# Substitutions in a minibinder against a galactose-binding domain-like protein

The starting design is a helical, 93-residue minibinder that sits mostly against loops of its target, a galactose-binding domain-like protein from Tremellales.

Target: MQQSLRNVLPPRTKVSLSGASSSSLRKSLIDSQNETPWTAPSLPASIHLRFSEPTDSATHIALTFQGGFVGTKASLYLASRGQDGRQADQPGLELGGKIYPEDKNKRQIFQIPYLSTTNNTTSLTELKIEFETSSDQYGRITLYSVELLG

Starting binder: EEEEYDAEIPPMTPEMIKEAEKVKKVVFARHPKARELFDRAAETGSRSDYDEAVDELEKAAKKDPSGYSRKKLTRYAGQYWWLQRYLRRKARQ

Modelled complex:
């Protein structure tokens, strides 16, 4: 029994990578139909999404790696807007859990652990994914897309 | 600014190249159809071509009882593709 998950990423989300990258590469990584990969040469490797507006419906992420170059352990960092409408007193990213993608050449969907353990609606402003291990012995990661789902 | 996608494939170290060449010689000599598909995927750089090549390699490996595990084949496929992309990038420079 699968729930219907849809793209809830705000438009014009800004993407930063842990290395040199072109603007077109950064934009392509949040396109679920992307055909061209980001290849990170070493660990740690990260992708940082800064939303143009808060989103409060996110529950999952999807990651699509090239098999053989999968980030097999990743930390998810979240930034949130305060629940009472104030700016958060703790600016910046806080650890929202860890995920463990499998070394497979396919799209993989993960619940965001922090969000799955809270009953409160959380308005996210940023998501950063930091890959700590790779299925490649040289620490390479090849990623086609990141999706924010809810 | 700088490099675009594909042209930004990081340089391989001599050790990476040596290992990938060994994979090419040892693994892909036994799977010529899969090799052809990975060569195409390296030429186009497309996800769809890579997916087709992976499917063929997995199919061929099931028929080879003395072959490598699926996990190793997945890794070898990536090493071969990375080498071919790297070499094509160098050839254009």
């Amino acid at each position: 029994m699968q729930q219907s998950l849809r793209n809830v990423l705000p438009p014009r989300t800004k993407v930063s990578l842990s290395g040199a990258s072109s603007s077109s590469l950064r934009k392509s990584l949040i396109d679920s139909q992307n055909e061209t990969p980001w290849t990170a040469p070493s660990l740690p490797a990260s992708i940082h999404l800064r939303f143009s507006e808060p989103t409060d419906s996110a529950t999952h992420i999807a990651l699509t790696f090239q098999g053989g170059f999968v980030g097999t352990k990743a930390s998810l960092y979240l930034a949130s807007r305060g629940q009472d409408g104030r700016q958060a007193d703790q600016p910046g990213l806080e650890l929202g859990g860890k995920i463990y993608p499998e070394d497979k050449n396919k799209r993989q969907i993960f619940q965001i652990p922090y969000l799955s353990t809270t009953n409160n609606t959380t308005s996210l402003t940023e998501l950063k994914i930091e890959f700590e291990t790779s299925s490649d012995q040289y620490g390479r990661i090849t990623l086609y897309s990141v999706e924010l789902l809810g | 600014e700088e490099e675009e996608y594909d042209a930004e494939i990081p340089p391989m170290t001599p050790e990476m190249i040596k290992e990938a060449e060994k994979v090419k010689k040892v693994v892909f000599a036994r799977h010529p159809k899969a090799r052809e598909l990975f060569d195409r995927a390296a030429e186009t750089g497309s996800r769809s071509d890579y997916d087709e090549a992976v499917d063929e390699l997995e199919k061929a490996a099931k028929k080879d009882p003395s072959g490598y595990s699926r996990k190793k084949l997945t890794r070898y496929a990536g090493q071969y593709w990375w080498l071919q992309r790297y070499l094509r990038r160098k050839a254009r420079q």

Binder helix 2 meets the target loop around Tyr138, helix 4 reaches target Glu35 and Asn105, and helix 5 lies against target Pro37, Gln66 and Phe69. All structures and outcomes here come from computed predictions, and none is measured. Each trial modifies the reference, meaning the best design so far. Residues belong to the binder unless marked as the target's.

## Glu8→Arg and Arg47→Phe

Problem: What do Glu8→Arg and Arg47→Phe do together?

Solution: They bring a large predicted loss. Glu8 only grazes target Thr39, but Arg47 hydrogen-bonds through its backbone to target Glu35 and rests against target Thr64 and Tyr144. The variant cannot be placed reliably. Losing a positive charge beside that glutamate may be responsible, though neither substitution is tested alone.

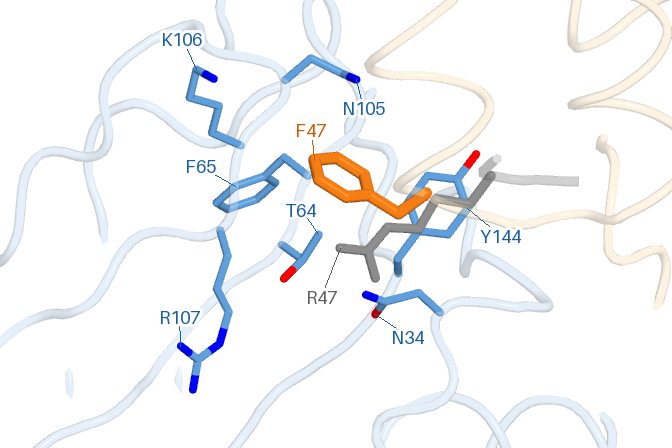
Arg47→Phe near target Thr64 and Tyr144, with the old side chain gray, the new one orange and target residues blue. These views use one predicted model apiece and draw its polar contacts as dashes; the discussion ignores those that don't recur across predictions.

## Glu56→Tyr

Problem: How does Glu56→Tyr in helix 4 fare?

Solution: It is predicted to be helpful and joins the reference. Neither side chain touches the target steadily, so the effect appears indirect. Elsewhere, Arg75 gains a salt bridge to target Asp103, while Glu19 loses its hydrogen bonds and Thr74 its packing.

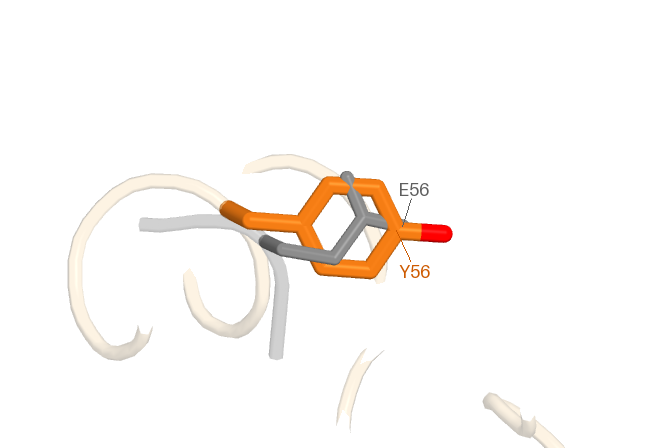
Glu56→Tyr, with no target residue near enough to draw.

## Met16→Ile

Problem: What follows from Met16→Ile in helix 2?

Solution: The modelled interaction gets much weaker. Met16 lies against target Tyr138 and Arg140, whereas the isoleucine variant finds no dependable placement. Flexible methionine probably fits between these side chains in a way that shorter, branched isoleucine cannot.

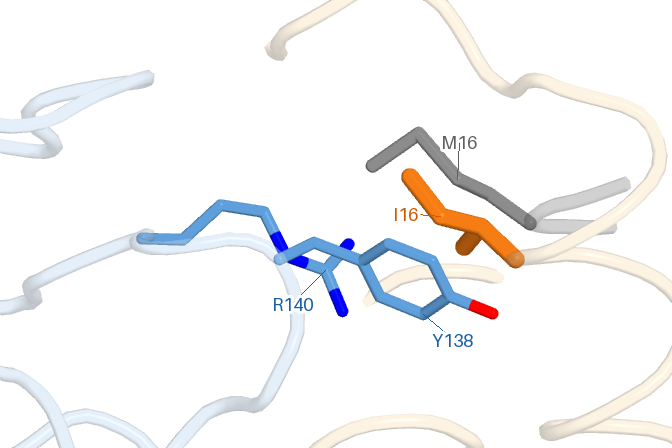
Met16→Ile beside target Tyr138 and Arg140.

## Glu8→Asn and Thr74→Val

Problem: What happens when Glu8→Asn accompanies Thr74→Val?

Solution: The result is a predicted gain, and both are kept. Where Glu8 brushes target Thr39, Asn8 hydrogen-bonds to it through its own backbone. Val74, with a methyl replacing threonine's hydroxyl, settles against target Gly67, which Thr74 does not hold steadily. Glu19 also regains its bond to target Gln137. Either substitution could be responsible.

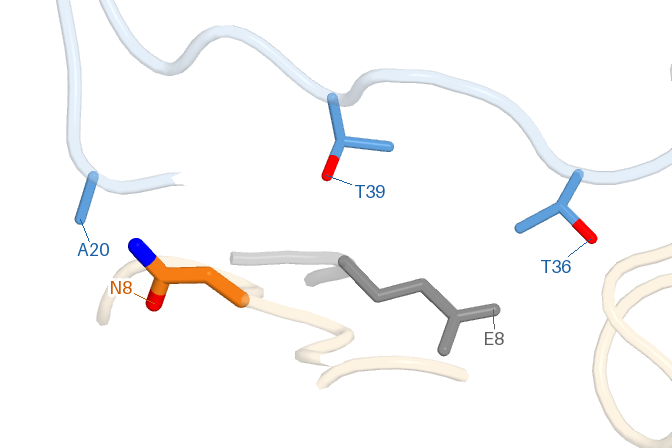
Glu8→Asn with target Ala20, Thr36 and Thr39.

## Gln79→Pro

Problem: How does the design respond to Gln79→Pro?

Solution: This substitution is predicted to be very harmful. Gln79 only skims target Phe69 and the target's Tyr138 loop, yet the variant's position becomes uncertain. Proline lacks the backbone hydrogen that helical bonding needs, so it likely distorts helix 5.

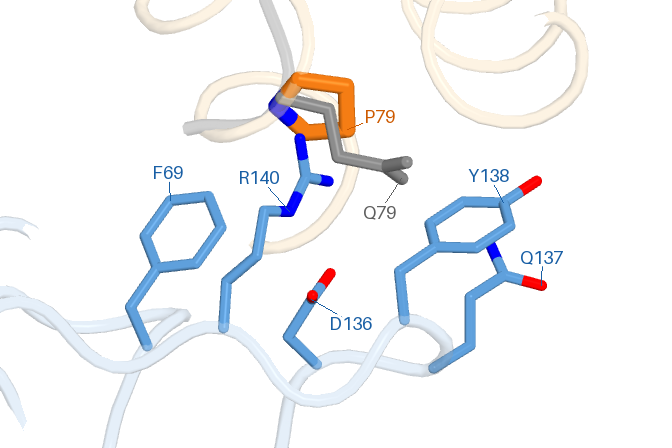
Gln79→Pro overlaid on the reference pose, near target Phe69 and Tyr138.

## Trp82→Met

Problem: What is the effect of Trp82→Met in helix 5?

Solution: The modelled interaction gets stronger, and Met82 enters the reference. It keeps tryptophan's contacts with target Thr39, Phe69 and Arg140, while Pro10 replaces Trp81 against that threonine. A slimmer, flexible hydrophobic side chain may let the surfaces settle together more easily.

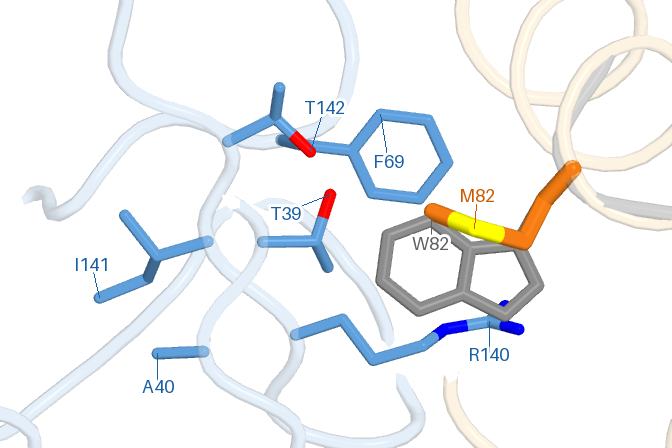
Trp82→Met among target Thr39, Phe69 and Arg140.

## Glu3→Tyr and Glu15→Ile

Problem: What comes of pairing Glu3→Tyr with Glu15→Ile?

Solution: A large predicted loss follows. Before and after, position 3 has no stable target contact and position 15 just brushes target Tyr138. Arg47, however, trades hydrogen bonds to target Ser32 and Asn34 for others to target Phe65 and Asn105. Contacts at the substituted positions do not explain the loss.

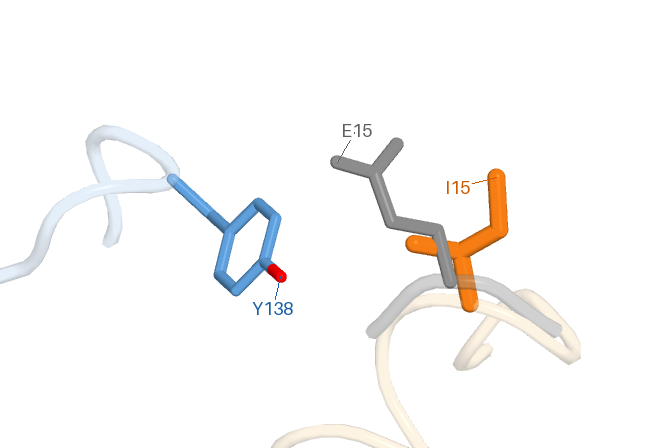
Glu15→Ile next to target Tyr138.

## Glu19→Leu

Problem: What does Glu19→Leu do in helix 2?

Solution: It makes the modelled interaction far weaker. Glu19 hydrogen-bonds to target Gln137 and leans on target Tyr138. Leucine's side chain cannot form that bond, which may be why no reliable complex emerges.

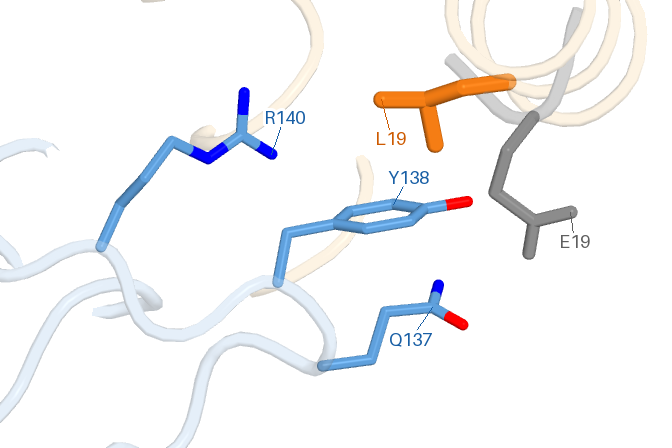
Glu19→Leu superimposed on the reference pose, by target Gln137, Tyr138 and Arg140.

## Ser48→Tyr and Gly78→Tyr

Problem: How do Ser48→Tyr and Gly78→Tyr fare together?

Solution: The pair is predicted to be very harmful. Tyr48 touches target Glu35 but loses serine's hydrogen bonds to it. Where Gly78 grazes target Phe69, Tyr78 presses on target Gly67 and Gly68. The binder shifts, giving Gln79 new hydrogen bonds but detaching Glu19. Either ring may be too bulky.

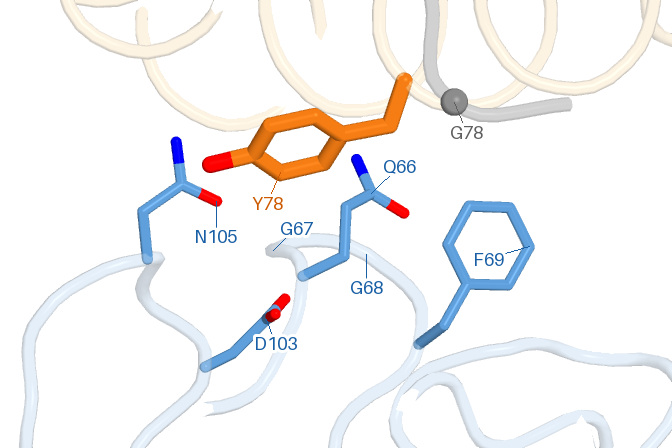
Gly78→Tyr facing target Gly67, Gly68 and Phe69.

## Glu4→Arg

Problem: What does the charge reversal Glu4→Arg bring?

Solution: It gives a predicted loss. Neither residue holds a steady target contact from helix 1, but Arg47 loses its bonds to target Ser32 and Asn34, and Ser48 loses a bond to target Glu35. The cause is presumably indirect, perhaps electrostatic.

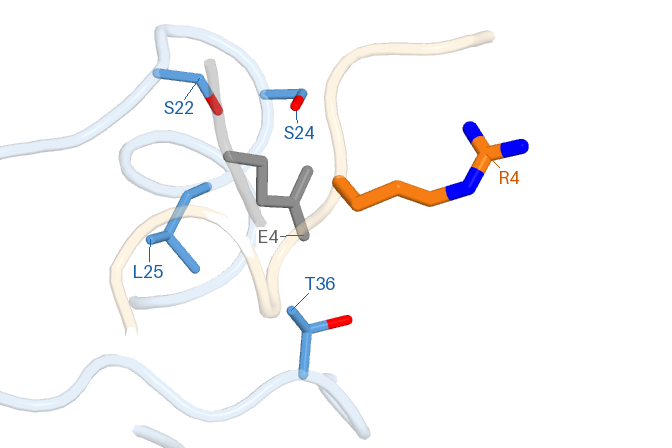
Glu4→Arg near target Ser22, Leu25 and Thr36.

## Trp81→Thr

Problem: How does Trp81→Thr in helix 5 compare with the reference?

Solution: The modelled interaction gets weaker. Trp81 covers target Pro37 and Gln66, which threonine seems too short to reach. A new salt bridge from Asp55 to target Lys106 evidently does not compensate.

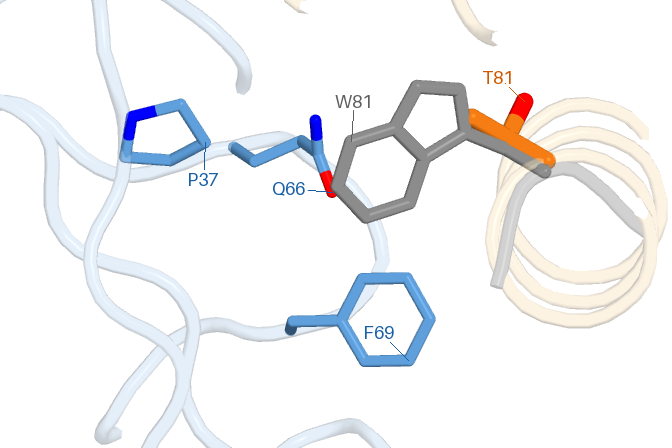
Trp81→Thr opposite target Pro37, Gln66 and Phe69.

## Glu2→Ser and Arg47→Asp

Problem: What results from Glu2→Ser with Arg47→Asp?

Solution: The predicted loss is large, and the binder's placement becomes doubtful. Glu2 hardly meets target Ser22, whereas Arg47 bonds to the target backbone at Ser32, Asn34 and Glu35. Aspartate cannot donate arginine's side-chain bonds and may repel that glutamate, though its effect is not isolated.

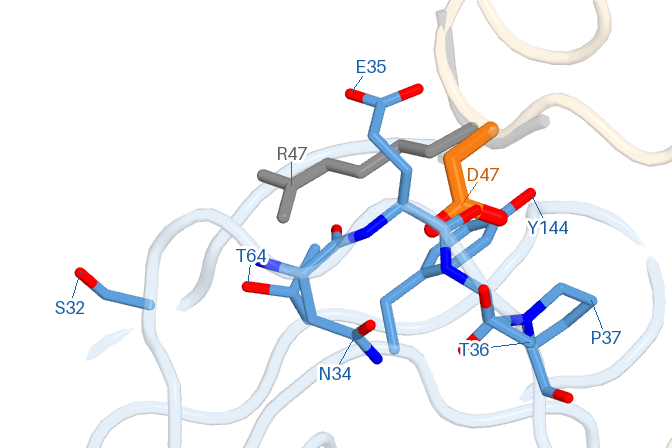
Arg47→Asp laid onto the reference pose, with target Ser32, Asn34 and Glu35.

## Gly78→Ala

Problem: What happens with Gly78→Ala in helix 5?

Solution: It is predicted to be very harmful. Alanine rests against target Phe69, which glycine only skims, but the binder moves, and Glu19 and Arg47 lose contacts. Even a methyl group appears to crowd this spot.

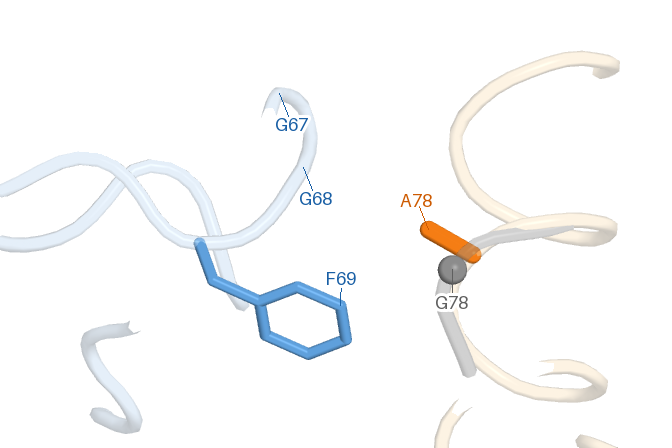
Gly78→Ala beside target Gly67, Gly68 and Phe69.

## Glu4→Asp

Problem: What does Glu4→Asp change?

Solution: It is predicted to be harmless, with no clear gain, so Glu4 stays. Neither acid contacts the target steadily, though Tyr5 now meets target Thr36. Given the arginine result, charge may matter more here than length.

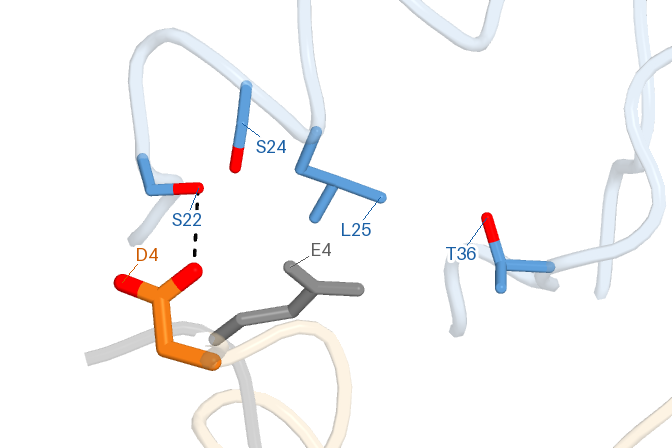
Glu4→Asp near target Ser22, Ser24 and Thr36.

## Val54→Ile

Problem: How does Val54→Ile in helix 4 turn out?

Solution: The modelled interaction gets much weaker. Both residues touch target Asn105, but with isoleucine the binder shifts, Glu19 loses its packing and Arg47 releases target Asn34. The extra carbon probably overfills a snug contact.

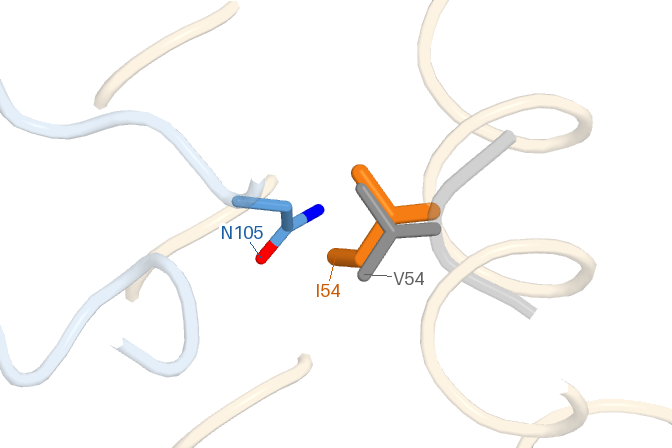
Val54→Ile next to target Asn105.

## Trp81→Tyr

Problem: What is the outcome of Trp81→Tyr?

Solution: The predicted effect is roughly neutral, and Trp81 stays. Tyrosine gives up target Pro37 but still lies against target Gln66 and adds a hydrogen bond to it, while Glu19 loses its contacts. Unlike threonine, another aromatic residue seems an adequate replacement.

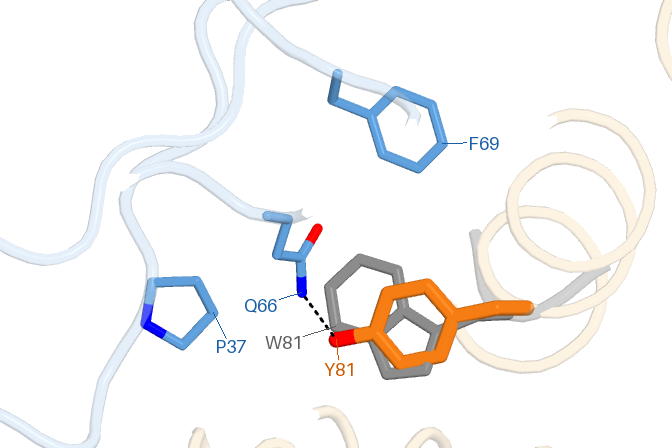
Trp81→Tyr with target Pro37, Gln66 and Phe69.

## The resulting design

The best design carries Glu8→Asn, Glu56→Tyr, Thr74→Val and Trp82→Met, a large predicted gain over the start.

Final binder: EEEEYDANIPPMTPEMIKEAEKVKKVVFARHPKARELFDRAAETGSRSDYDEAVDYLEKAAKKDPSGYSRKKLVRYAGQYWMLQRYLRRKARQ

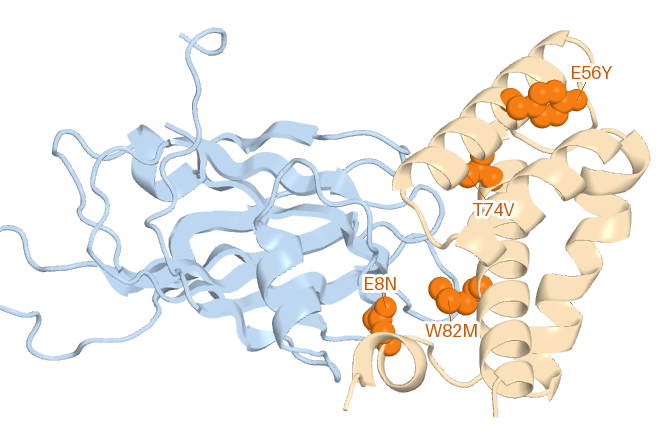
The final complex, with the target pale blue, the binder pale orange and changed side chains as orange spheres.

## What this target wants

The predictions favor a polar anchor on helix 4, with Arg47 and Ser48 bonding to the target's Glu35 loop, Tyr50 to the backbone of target Gly67, and Asp51 to target Asn105. On helix 2 they favor flexible Met16 and hydrogen-bonding Glu19 against target Tyr138 and Gln137. Helix 5 does best with an aromatic residue at 81 and methionine at 82, while Arg75 pairs with target Asp103. Asn8 and Val74 are favored as a pair, and Tyr56 apparently helps indirectly.

The predictions disfavor extra bulk at 54 and 78, isoleucine at 16, leucine at 19, proline at 79 and a positive charge at 4. Added local contact seems worth little here if it moves the binder away from its other anchors.